# Changing a nanobody against a DUF2218 protein

The target is a DUF2218 domain-containing protein from Psychromonas, possibly just one domain of it.

Target sequence: MHNSKTLIKSEHAGRYLQTLCKHFSRKVPAEWDQQAGKVNFAMGECKLTYLKEANALALYCSADSQDKLSTIQRILEQHVTMLSRRETISMVWSNT

Starting nanobody, numbered sequentially like the target: QVQLVESGGGLVQAGGSLRLSCTASGRTFSNVLYAWFRQAPGKEREFLATVFDDGVAKYYMDSVKGRFTISRDKGKNTVYLQMDSLKPEDTAVYYCTAYLLFGSPRTYWGQGTQVTVSS

Computed backbone of the complex, before any changes:
């Protein structure tokens, strides 16, 4: 099992949780509320945690191969970039 | 229930060091993210650093990067904040926080520990 984590700093982090989970739920199983979410991609999963007081969204992804994990990372980066057109978001992944 | 208890605060001269501890009592958390915050008198609470439950993924705000180190001891259910090169501006109440993926409640706060840095 391969894991990767990143933290997104934004005043809109709560909105990003909602929008990402709602978007992906149209294609894959997803569940979420105001504080957390989980998206079950075909190649792995991503858990999302909203740190309201830090204006941050933590992404916690896992897959059974590095290639699958990299695919999830790219999907998430593309969607975060689309959502954050008016701000610069740096997504630095920590793999374990 | 679950409580977070901070310790290790106190009075220290500028340039000194302190190590804060935060111990979770009650259940063992999984899929948790721990954070440290501080609040100086008359200011809003400030996020400082966070560590994921594996103890490896860590993030720091620029104001403390290079001076503070967050760490986790899974065996003791404890999170640490090592504070070096302390400045009078670091004087504040420091809070430990746990963020859970699922559960109720999902966010736990400690009571805080005072750090005072004198010149």
């Amino acid at each position: 099992m391969h894991n990767s984590k990143t933290l997104i700093k934004s005043e809109h982090a709560g909105r990003y949780l909602q929008t990402l989970c709602k978007h992906f739920s149209r294609k894959v199983p997803a569940e979420w509320d105001q504080q957390a979410g989980k998206v079950n991609f075909a190649m792995g999963e991503c858990k999302l945690t909203y740190l309201k007081e830090a204006n941050a969204l933590a992404l916690y992804c896992s897959a059974d191969s590095q290639d699958k994990l990299s695919t999830i990372q790219r999907i998430l980066e593309q969607h975060v970039t689309m959502l954050s057109r008016r701000e610069t978001i740096s997504m630095v992944w920590s793999n374990t | 229930q679950v409580q977070l208890v901070e310790s290790g605060g106190g009075l220290v001269q500028a340039g000194g060091s302190l190590r804060l501890s935060c111990t979770a009592s009650g259940r063992t958390f999984s899929n948790v993210l721990y954070a440290w915050f501080r609040q100086a008198p008359g200011k809003e609470r400030e996020f400082l650093a966070t560590v994921f439950d594996d103890g490896v993924a860590k993030y720091y705000m620029d104001s403390v990067k290079g001076r503070f180190t967050i760490s986790r001891d899974k065996g003791k259910n404890t999170v640490y904040l090592q504070m070096d090169s302390l400045k009078p501006e670091d004087t504040a109440v420091y809070y430990c926080t746990a963020y859970l993926l699922f559960g109720s409640p999902r966010t736990y706060w400690g009571q805080g520990t005072q750090v005072t840095v004198s010149s």

All structures and outcomes here come from computation, and none from experiment.

Trial 1. Phe102Asn, in CDR3, is predicted to loosen the binder's grip on the target sharply. Phe102 lies against the target's Lys38, on a strand, and with asparagine there the complex has no reliable pose. A broad ring can cover the hydrocarbon stem of a lysine, which a short polar amide probably cannot. The starting design remains the running best.

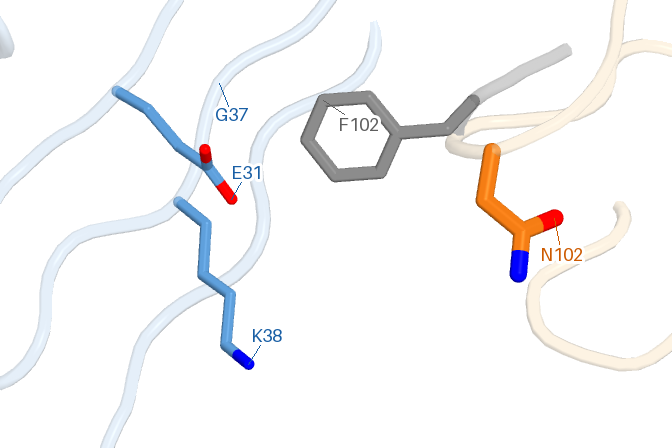
Phe102Asn, overlaid on the earlier pose, near target Glu31, Gly37 and Lys38, with the old side chain gray, the new one orange and target residues blue. Only one of the repeated predictions is pictured each time, with dashes for its possible hydrogen bonds; the description keeps to bonds found in a majority of the models.

Trial 2. Relative to the running best, Tyr99Phe in CDR3 seems to leave predicted complex formation about the same. Tyr99 rests on the target's Leu51 and hydrogen bonds to Glu53. Phenylalanine gives up that bond but covers Leu51, Glu53 and Ala54, and the binder shifts, trading some contacts for others. The hydroxyl appears dispensable, but the change is not kept.

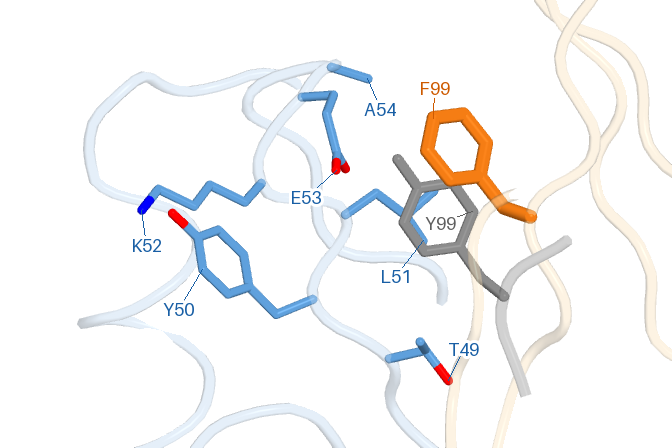
Tyr99Phe beside target Leu51, Glu53 and Ala54.

Trial 3. With Phe102Tyr, predicted affinity improves on the running best. The contacts do not explain why: where phenylalanine lay against the target's Lys38, tyrosine only grazes Lys38 and Lys47, and the binder's Asn31 loses its hydrogen bond to Lys47. A ring with a polar tip may simply suit these charged surroundings. Tyr102 is carried forward.

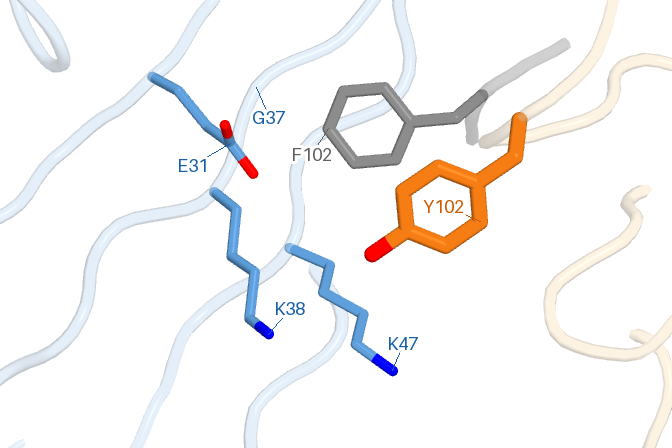
Phe102Tyr among target Glu31, Gly37, Lys38 and Lys47.

Trial 4. Ala57Ser, in CDR2, is predicted to enhance affinity. Serine keeps alanine's contact with the target's Lys5, and adds a hydrogen bond to Ser94 in a target loop, a plausible source of the gain. Elsewhere, the binder's Asn31 regains its bond to target Lys47, and framework residue Phe47 reaches target Leu7. Ser57 joins the running best.

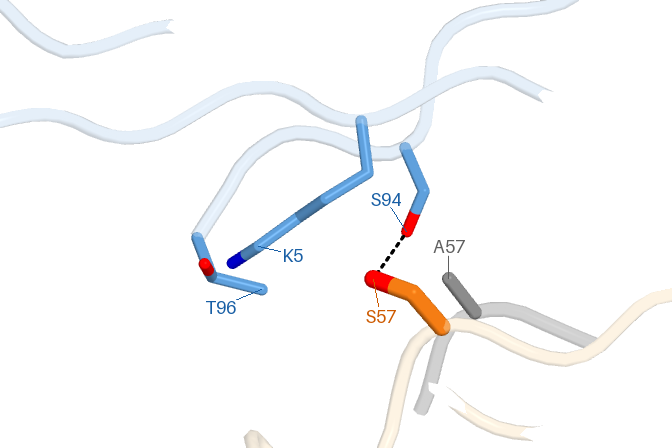
Ala57Ser near target Lys5, Ser94 and Thr96.

Trial 5. The modelled grip of the Asp54Ser variant is much looser. Asp54, in CDR2, forms a salt bridge with the target's Lys5, and with serine the binder can no longer be placed with confidence. Serine is shorter and uncharged, so the likely lesson is that this charge pair helps anchor the loop. Asp54 stays.

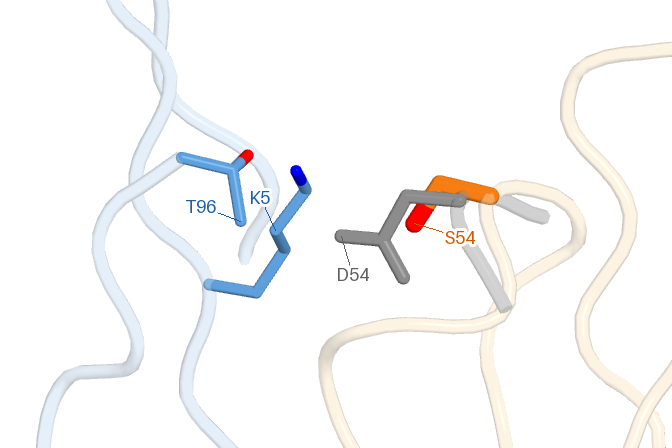
Asp54Ser, overlaid on the earlier pose, near target Lys5 and Thr96.

Trial 6. Val56Ser, also in CDR2, is predicted to strongly disfavor complex formation. Valine leans on the target's Thr96, whereas serine merely brushes Lys5 and Ser94. The binder also loses Asn31's bond to target Lys47, Leu33's contact with Ala58 and Thr50's with Leu7. In this setting, serine seems to give up a nonpolar contact without finding a firm polar partner. The change is dropped.

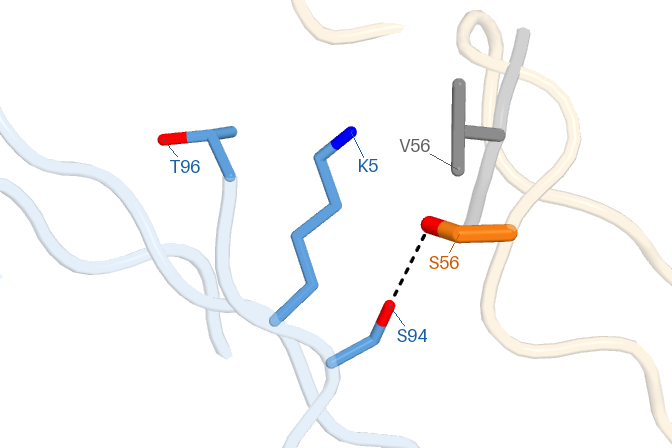
Val56Ser near target Lys5, Ser94 and Thr96.

Trial 7. Asn31Tyr, Val56Ser, Tyr99Phe and Gly103Ser together improve predicted affinity over the running best. In CDR1, Tyr31 keeps asparagine's hydrogen bond to the target's Lys47 and adds a ring against Tyr60. Phe99 again swaps a bond to target Glu53 for broader packing, while position 103 has no lasting contact before or after. The pose shifts, and Ser56, leaving target Thr96, now hydrogen bonds to Lys5 and Ser94. The binder's Tyr102 also gains a bond to target Glu31. No one change can take the credit, but a serine that was costly alone is accommodated here, perhaps because the new pose gives it partners. All four are carried forward.

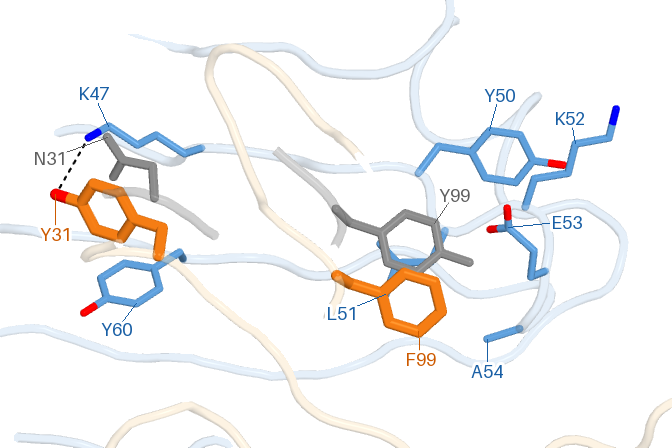
Tyr99Phe and Asn31Tyr with target Lys47, Leu51, Glu53, Ala54 and Tyr60.

Trial 8. The variant combining Tyr31Phe, Tyr59Phe and Pro105Ser is predicted to have far lower affinity. It yields no dependable pose, so only the old contacts can be read. Tyr31 engages the target's Lys47 and Tyr60, Tyr59 in CDR2 lies on Leu7 and Lys9, and Pro105 in CDR3 meets Gln35, Ala36 and Thr49. Removing a hydroxyl near Lys47 or relaxing a proline-stiffened loop could each hurt, but the effects cannot be separated. None is kept.

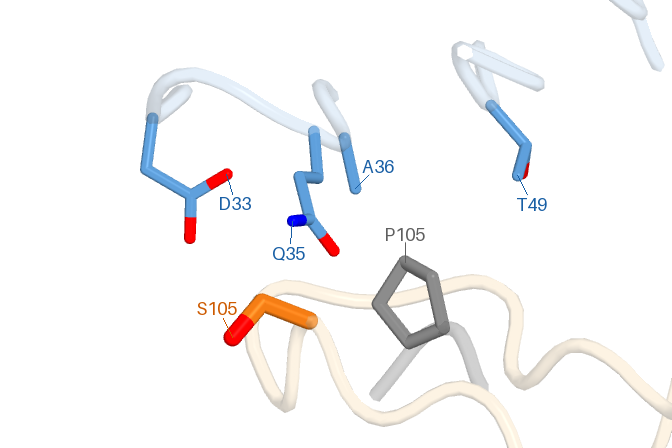
Pro105Ser near target Asp33, Gln35, Ala36 and Thr49.

Trial 9. With Phe52Trp, Ser57Ile and Phe99Arg, the predicted grip loosens greatly. Trp52, in CDR2, keeps phenylalanine's contacts with the target's Lys5 and Tyr60 and adds Ala58. Ile57 packs against target Lys5, Thr6, Leu7 and Ser94, where serine had come to make only glancing contact. Arg99, however, holds target Leu51 alone, letting go of Glu53 and Ala54, and forms no salt bridge with the glutamate. The binder's Ser56 also loses its bond to Lys5. Arginine is a reasonable suspect, though it is not tested alone, and the running best stands.

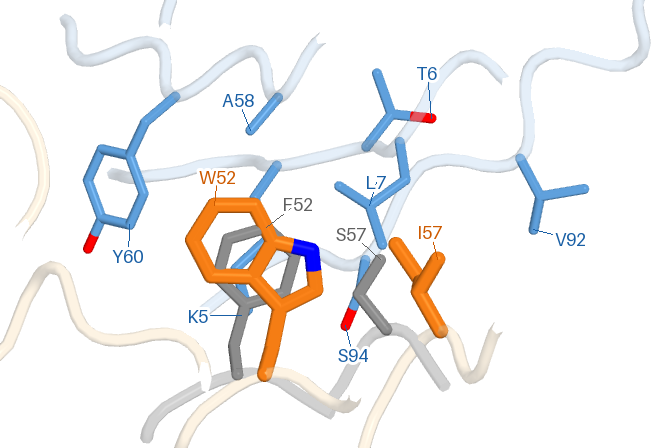
Phe52Trp and Ser57Ile with target Lys5, Thr6, Leu7, Ala58, Tyr60 and Ser94.

Trial 10. Relative to the running best, Phe99Ile is predicted to disfavor complex formation by a wide margin. Phenylalanine spans the target's Leu51 and the helical Glu53 and Ala54, while isoleucine scarcely reaches Leu51. Framework residue Phe37 loses target Ala54 as well. Since tyrosine and phenylalanine perform alike here, the site seems to need a ring's reach and flat face, beyond mere hydrophobicity. Phe99 stays.

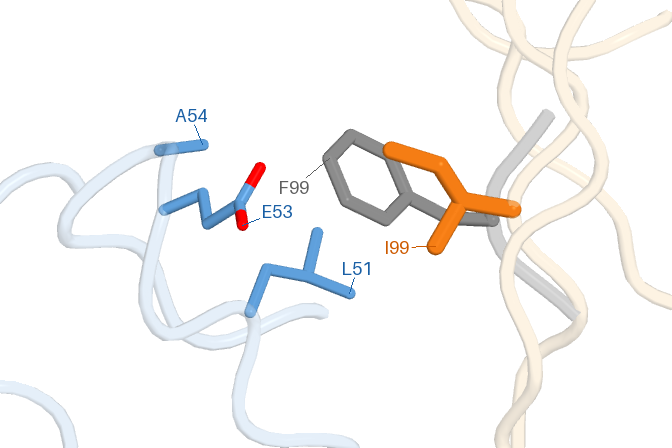
Phe99Ile facing target Leu51, Glu53 and Ala54.

Trial 11. For Ser57Ile, Leu100Ile and Ser104Asn together, computed affinity rises above the running best. Ile57 turns serine's glancing contacts into packing against the target's Lys5, Thr6 and Ser94. In CDR3, Leu100 only skimmed target Thr49, and neither Ile100 nor either residue at 104 has a steady contact. The binder's Leu33 and Phe52 gain target Leu7 and its Leu101 gains Leu51, while a few framework and CDR2 contacts lapse. Better filling at 57 is the most visible explanation, though the other two changes could act through loop shape. All three are kept.

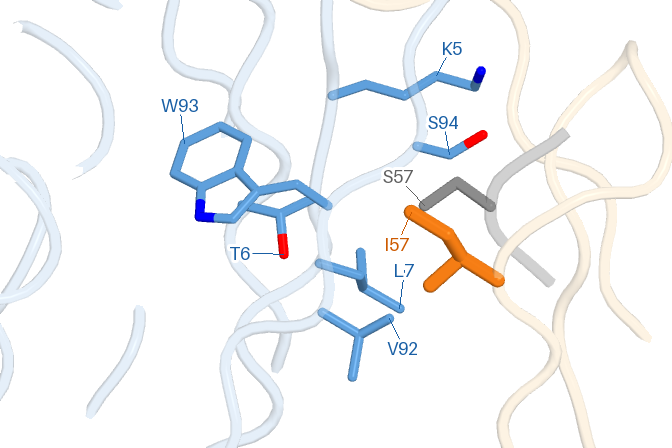
Ser57Ile beside target Lys5, Thr6, Leu7 and Ser94.

Trial 12. The variant with Leu33Phe, Tyr59Met, Leu101Tyr and Tyr102Phe is predicted to lower affinity. Phe33, in CDR1, extends leucine's contact with the target's Leu7 to Leu51 and Ala54, and Met59 adds Leu7 to the existing Lys9 contact. CDR3 gives ground, though. Tyr101 keeps target Thr49 and Ala58 but loses Leu51 and Tyr60. Phe102 retains target Lys47 and a backbone bond to Thr49, but loses the hydrogen bond to Glu31 and the packing on Ala36, Gly37 and Lys38. That loss fits the earlier preference for tyrosine at 102, without proving it the cause. The set is discarded.

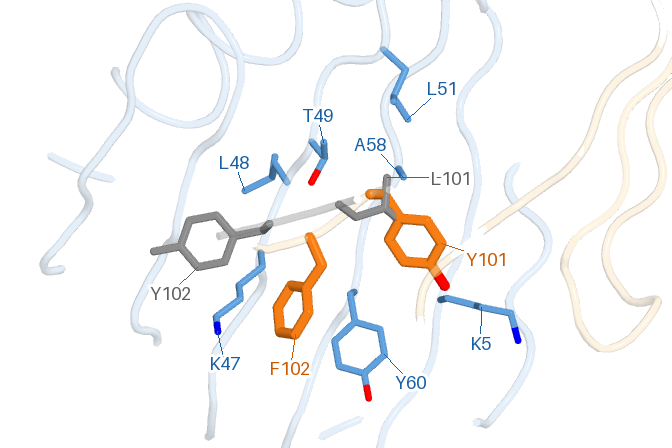
Tyr102Phe and Leu101Tyr with target Lys47, Thr49, Leu51, Ala58 and Tyr60.

Trial 13. The grip of the Leu101Gln variant is predicted to loosen drastically. Leucine sits on a largely nonpolar patch of the target's strands, formed by Thr49, Leu51, Ala58 and Tyr60. Glutamine makes only faint contact with Lys47 and Thr49, and the binder's neighboring Tyr102 loses its bond to target Glu31. A polar amide is probably a poor cover for this patch, so Leu101 remains.

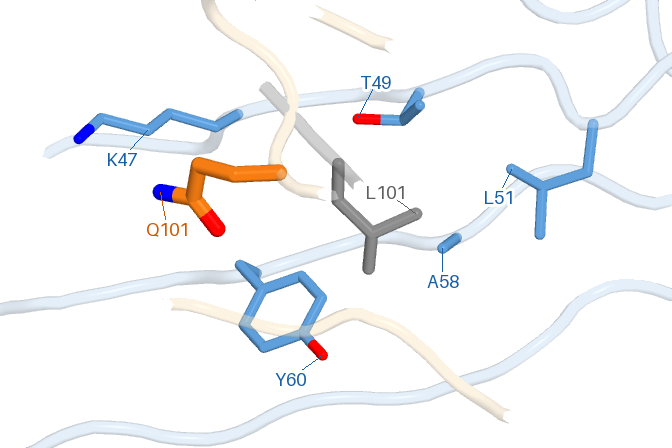
Leu101Gln near target Lys47, Thr49, Leu51, Ala58 and Tyr60.

Trial 14. Tyr31Ile, Ile57Ala, Phe99Tyr and Leu101Val, taken together, seem to strongly disfavor the modelled complex. No trustworthy pose emerges. Three changes shrink side chains that were in use: Tyr31 at the target's Lys47 and Tyr60, Ile57 at Lys5, Thr6 and Ser94, and Leu101 on the nonpolar patch. The fourth restores a hydroxyl near target Glu53 that made little difference earlier. Lost packing is a plausible cause, but cannot be pinned on one position. The running best is unchanged.

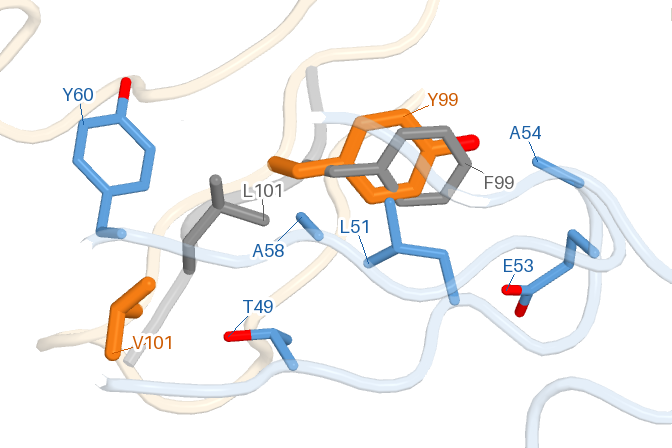
Leu101Val and Phe99Tyr, overlaid on the earlier pose, with target Thr49, Leu51, Glu53, Ala54, Ala58 and Tyr60.

Trial 15. With Tyr59Phe, predicted affinity shows no real departure from the running best. Both rings lie against the target's Lys9, so the hydroxyl appears to add little. This hints that the drop in trial 8 came from the changes at 31 or 105, although the background was different then. Tyr59 is retained.

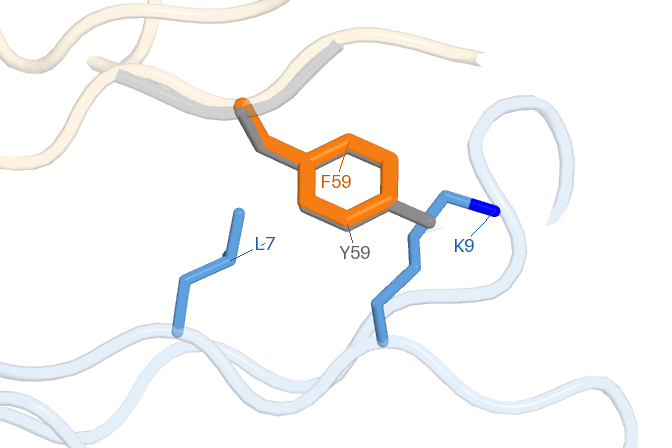
Tyr59Phe beside target Leu7 and Lys9.

Trial 16. Tyr59Ile is predicted to roughly preserve affinity. Isoleucine leaves the target's Lys9 and settles against Leu7 on the same strand. One packing contact apparently substitutes for another, suggesting that this position does not need a ring. The change is not adopted.

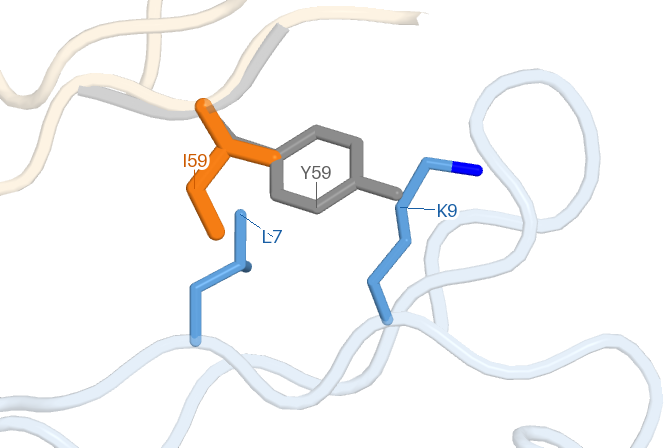
Tyr59Ile beside target Leu7 and Lys9.

Trial 17. The modelled grip of the Pro105Val variant neither tightens nor loosens appreciably. Valine keeps proline's contacts with the target's Gln35 and Thr49 but not Ala36, and the binder's Leu33 slips off target Leu7. Another compact nonpolar side chain seems able to do proline's job. Pro105 stays.

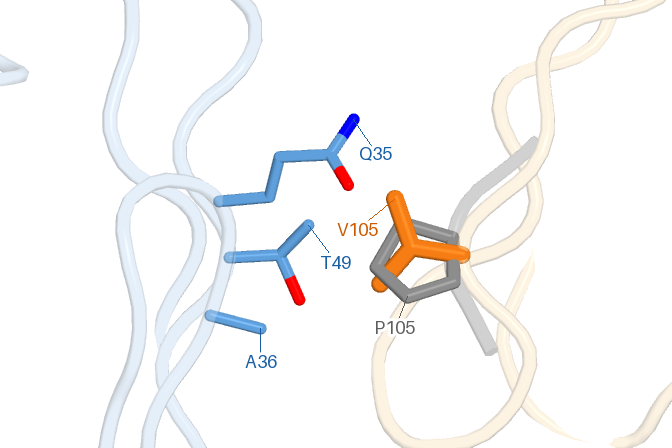
Pro105Val near target Gln35, Ala36 and Thr49.

Trial 18. Relative to the running best, Thr107Ile in CDR3 leaves predicted complex formation essentially unaffected. Isoleucine packs against the target's Glu53, which threonine hardly reaches, but framework residue Trp109 loses its own contact with that glutamate. The two effects may cancel, and the change is not kept.

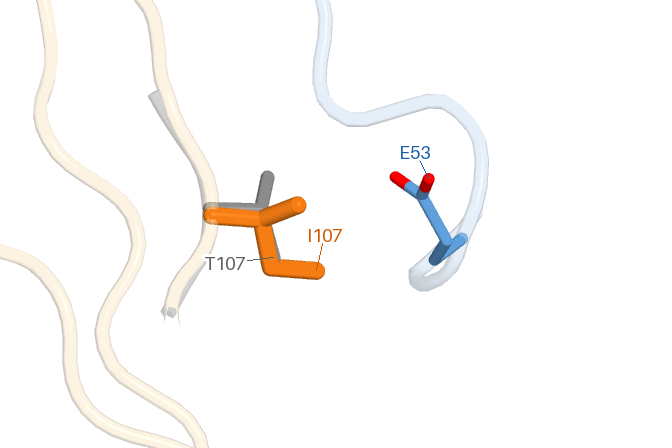
Thr107Ile next to target Glu53.

The best design overall is the one from trial 11. It is predicted to bind far better than the start, with a confidently modelled interface, and carries Asn31Tyr, Val56Ser, Ala57Ile, Tyr99Phe, Leu100Ile, Phe102Tyr, Gly103Ser and Ser104Asn.

Final sequence: QVQLVESGGGLVQAGGSLRLSCTASGRTFSYVLYAWFRQAPGKEREFLATVFDDGSIKYYMDSVKGRFTISRDKGKNTVYLQMDSLKPEDTAVYYCTAFILYSNPRTYWGQGTQVTVSS

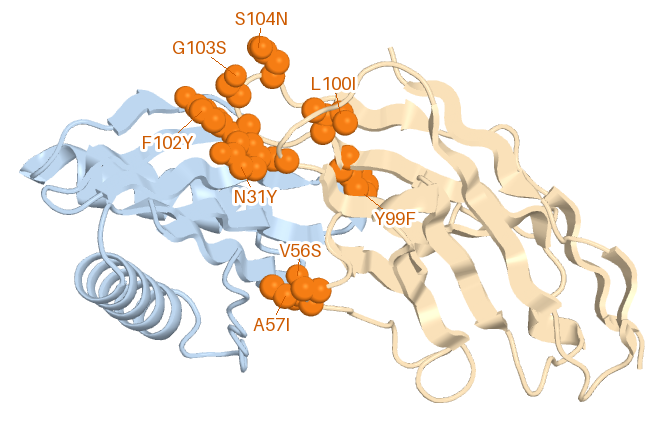
The whole final complex, with the target pale blue, the binder pale orange and side chains that differ from the start as orange spheres.

So what does this target want? In CDR3, the predictions favor an aromatic ring at 99 across the target's Leu51, Glu53 and Ala54, and leucine at 101 on the patch of Thr49, Leu51, Ala58 and Tyr60. At 102 they favor tyrosine, lying along target Lys38 and Lys47 and hydrogen bonding to Glu31.

In CDR2, they favor a negative charge at 54 to pair with the target's Lys5. The best design surrounds that lysine with Phe52, Ser56 and Ile57, and uses Tyr31 in CDR1 to bridge target Lys47 and Tyr60, though none of these four choices is shown to help on its own. Binder positions 59, 105 and 107 tolerate the nonpolar replacements tried singly, with no predicted gain.

The predictions argue against swapping the ring at 99 for isoleucine, putting a polar amide at 101 or 102, and removing the charge at 54. Serine at 56 calls for care, since it is favored only in designs where it finds hydrogen-bond partners on the target.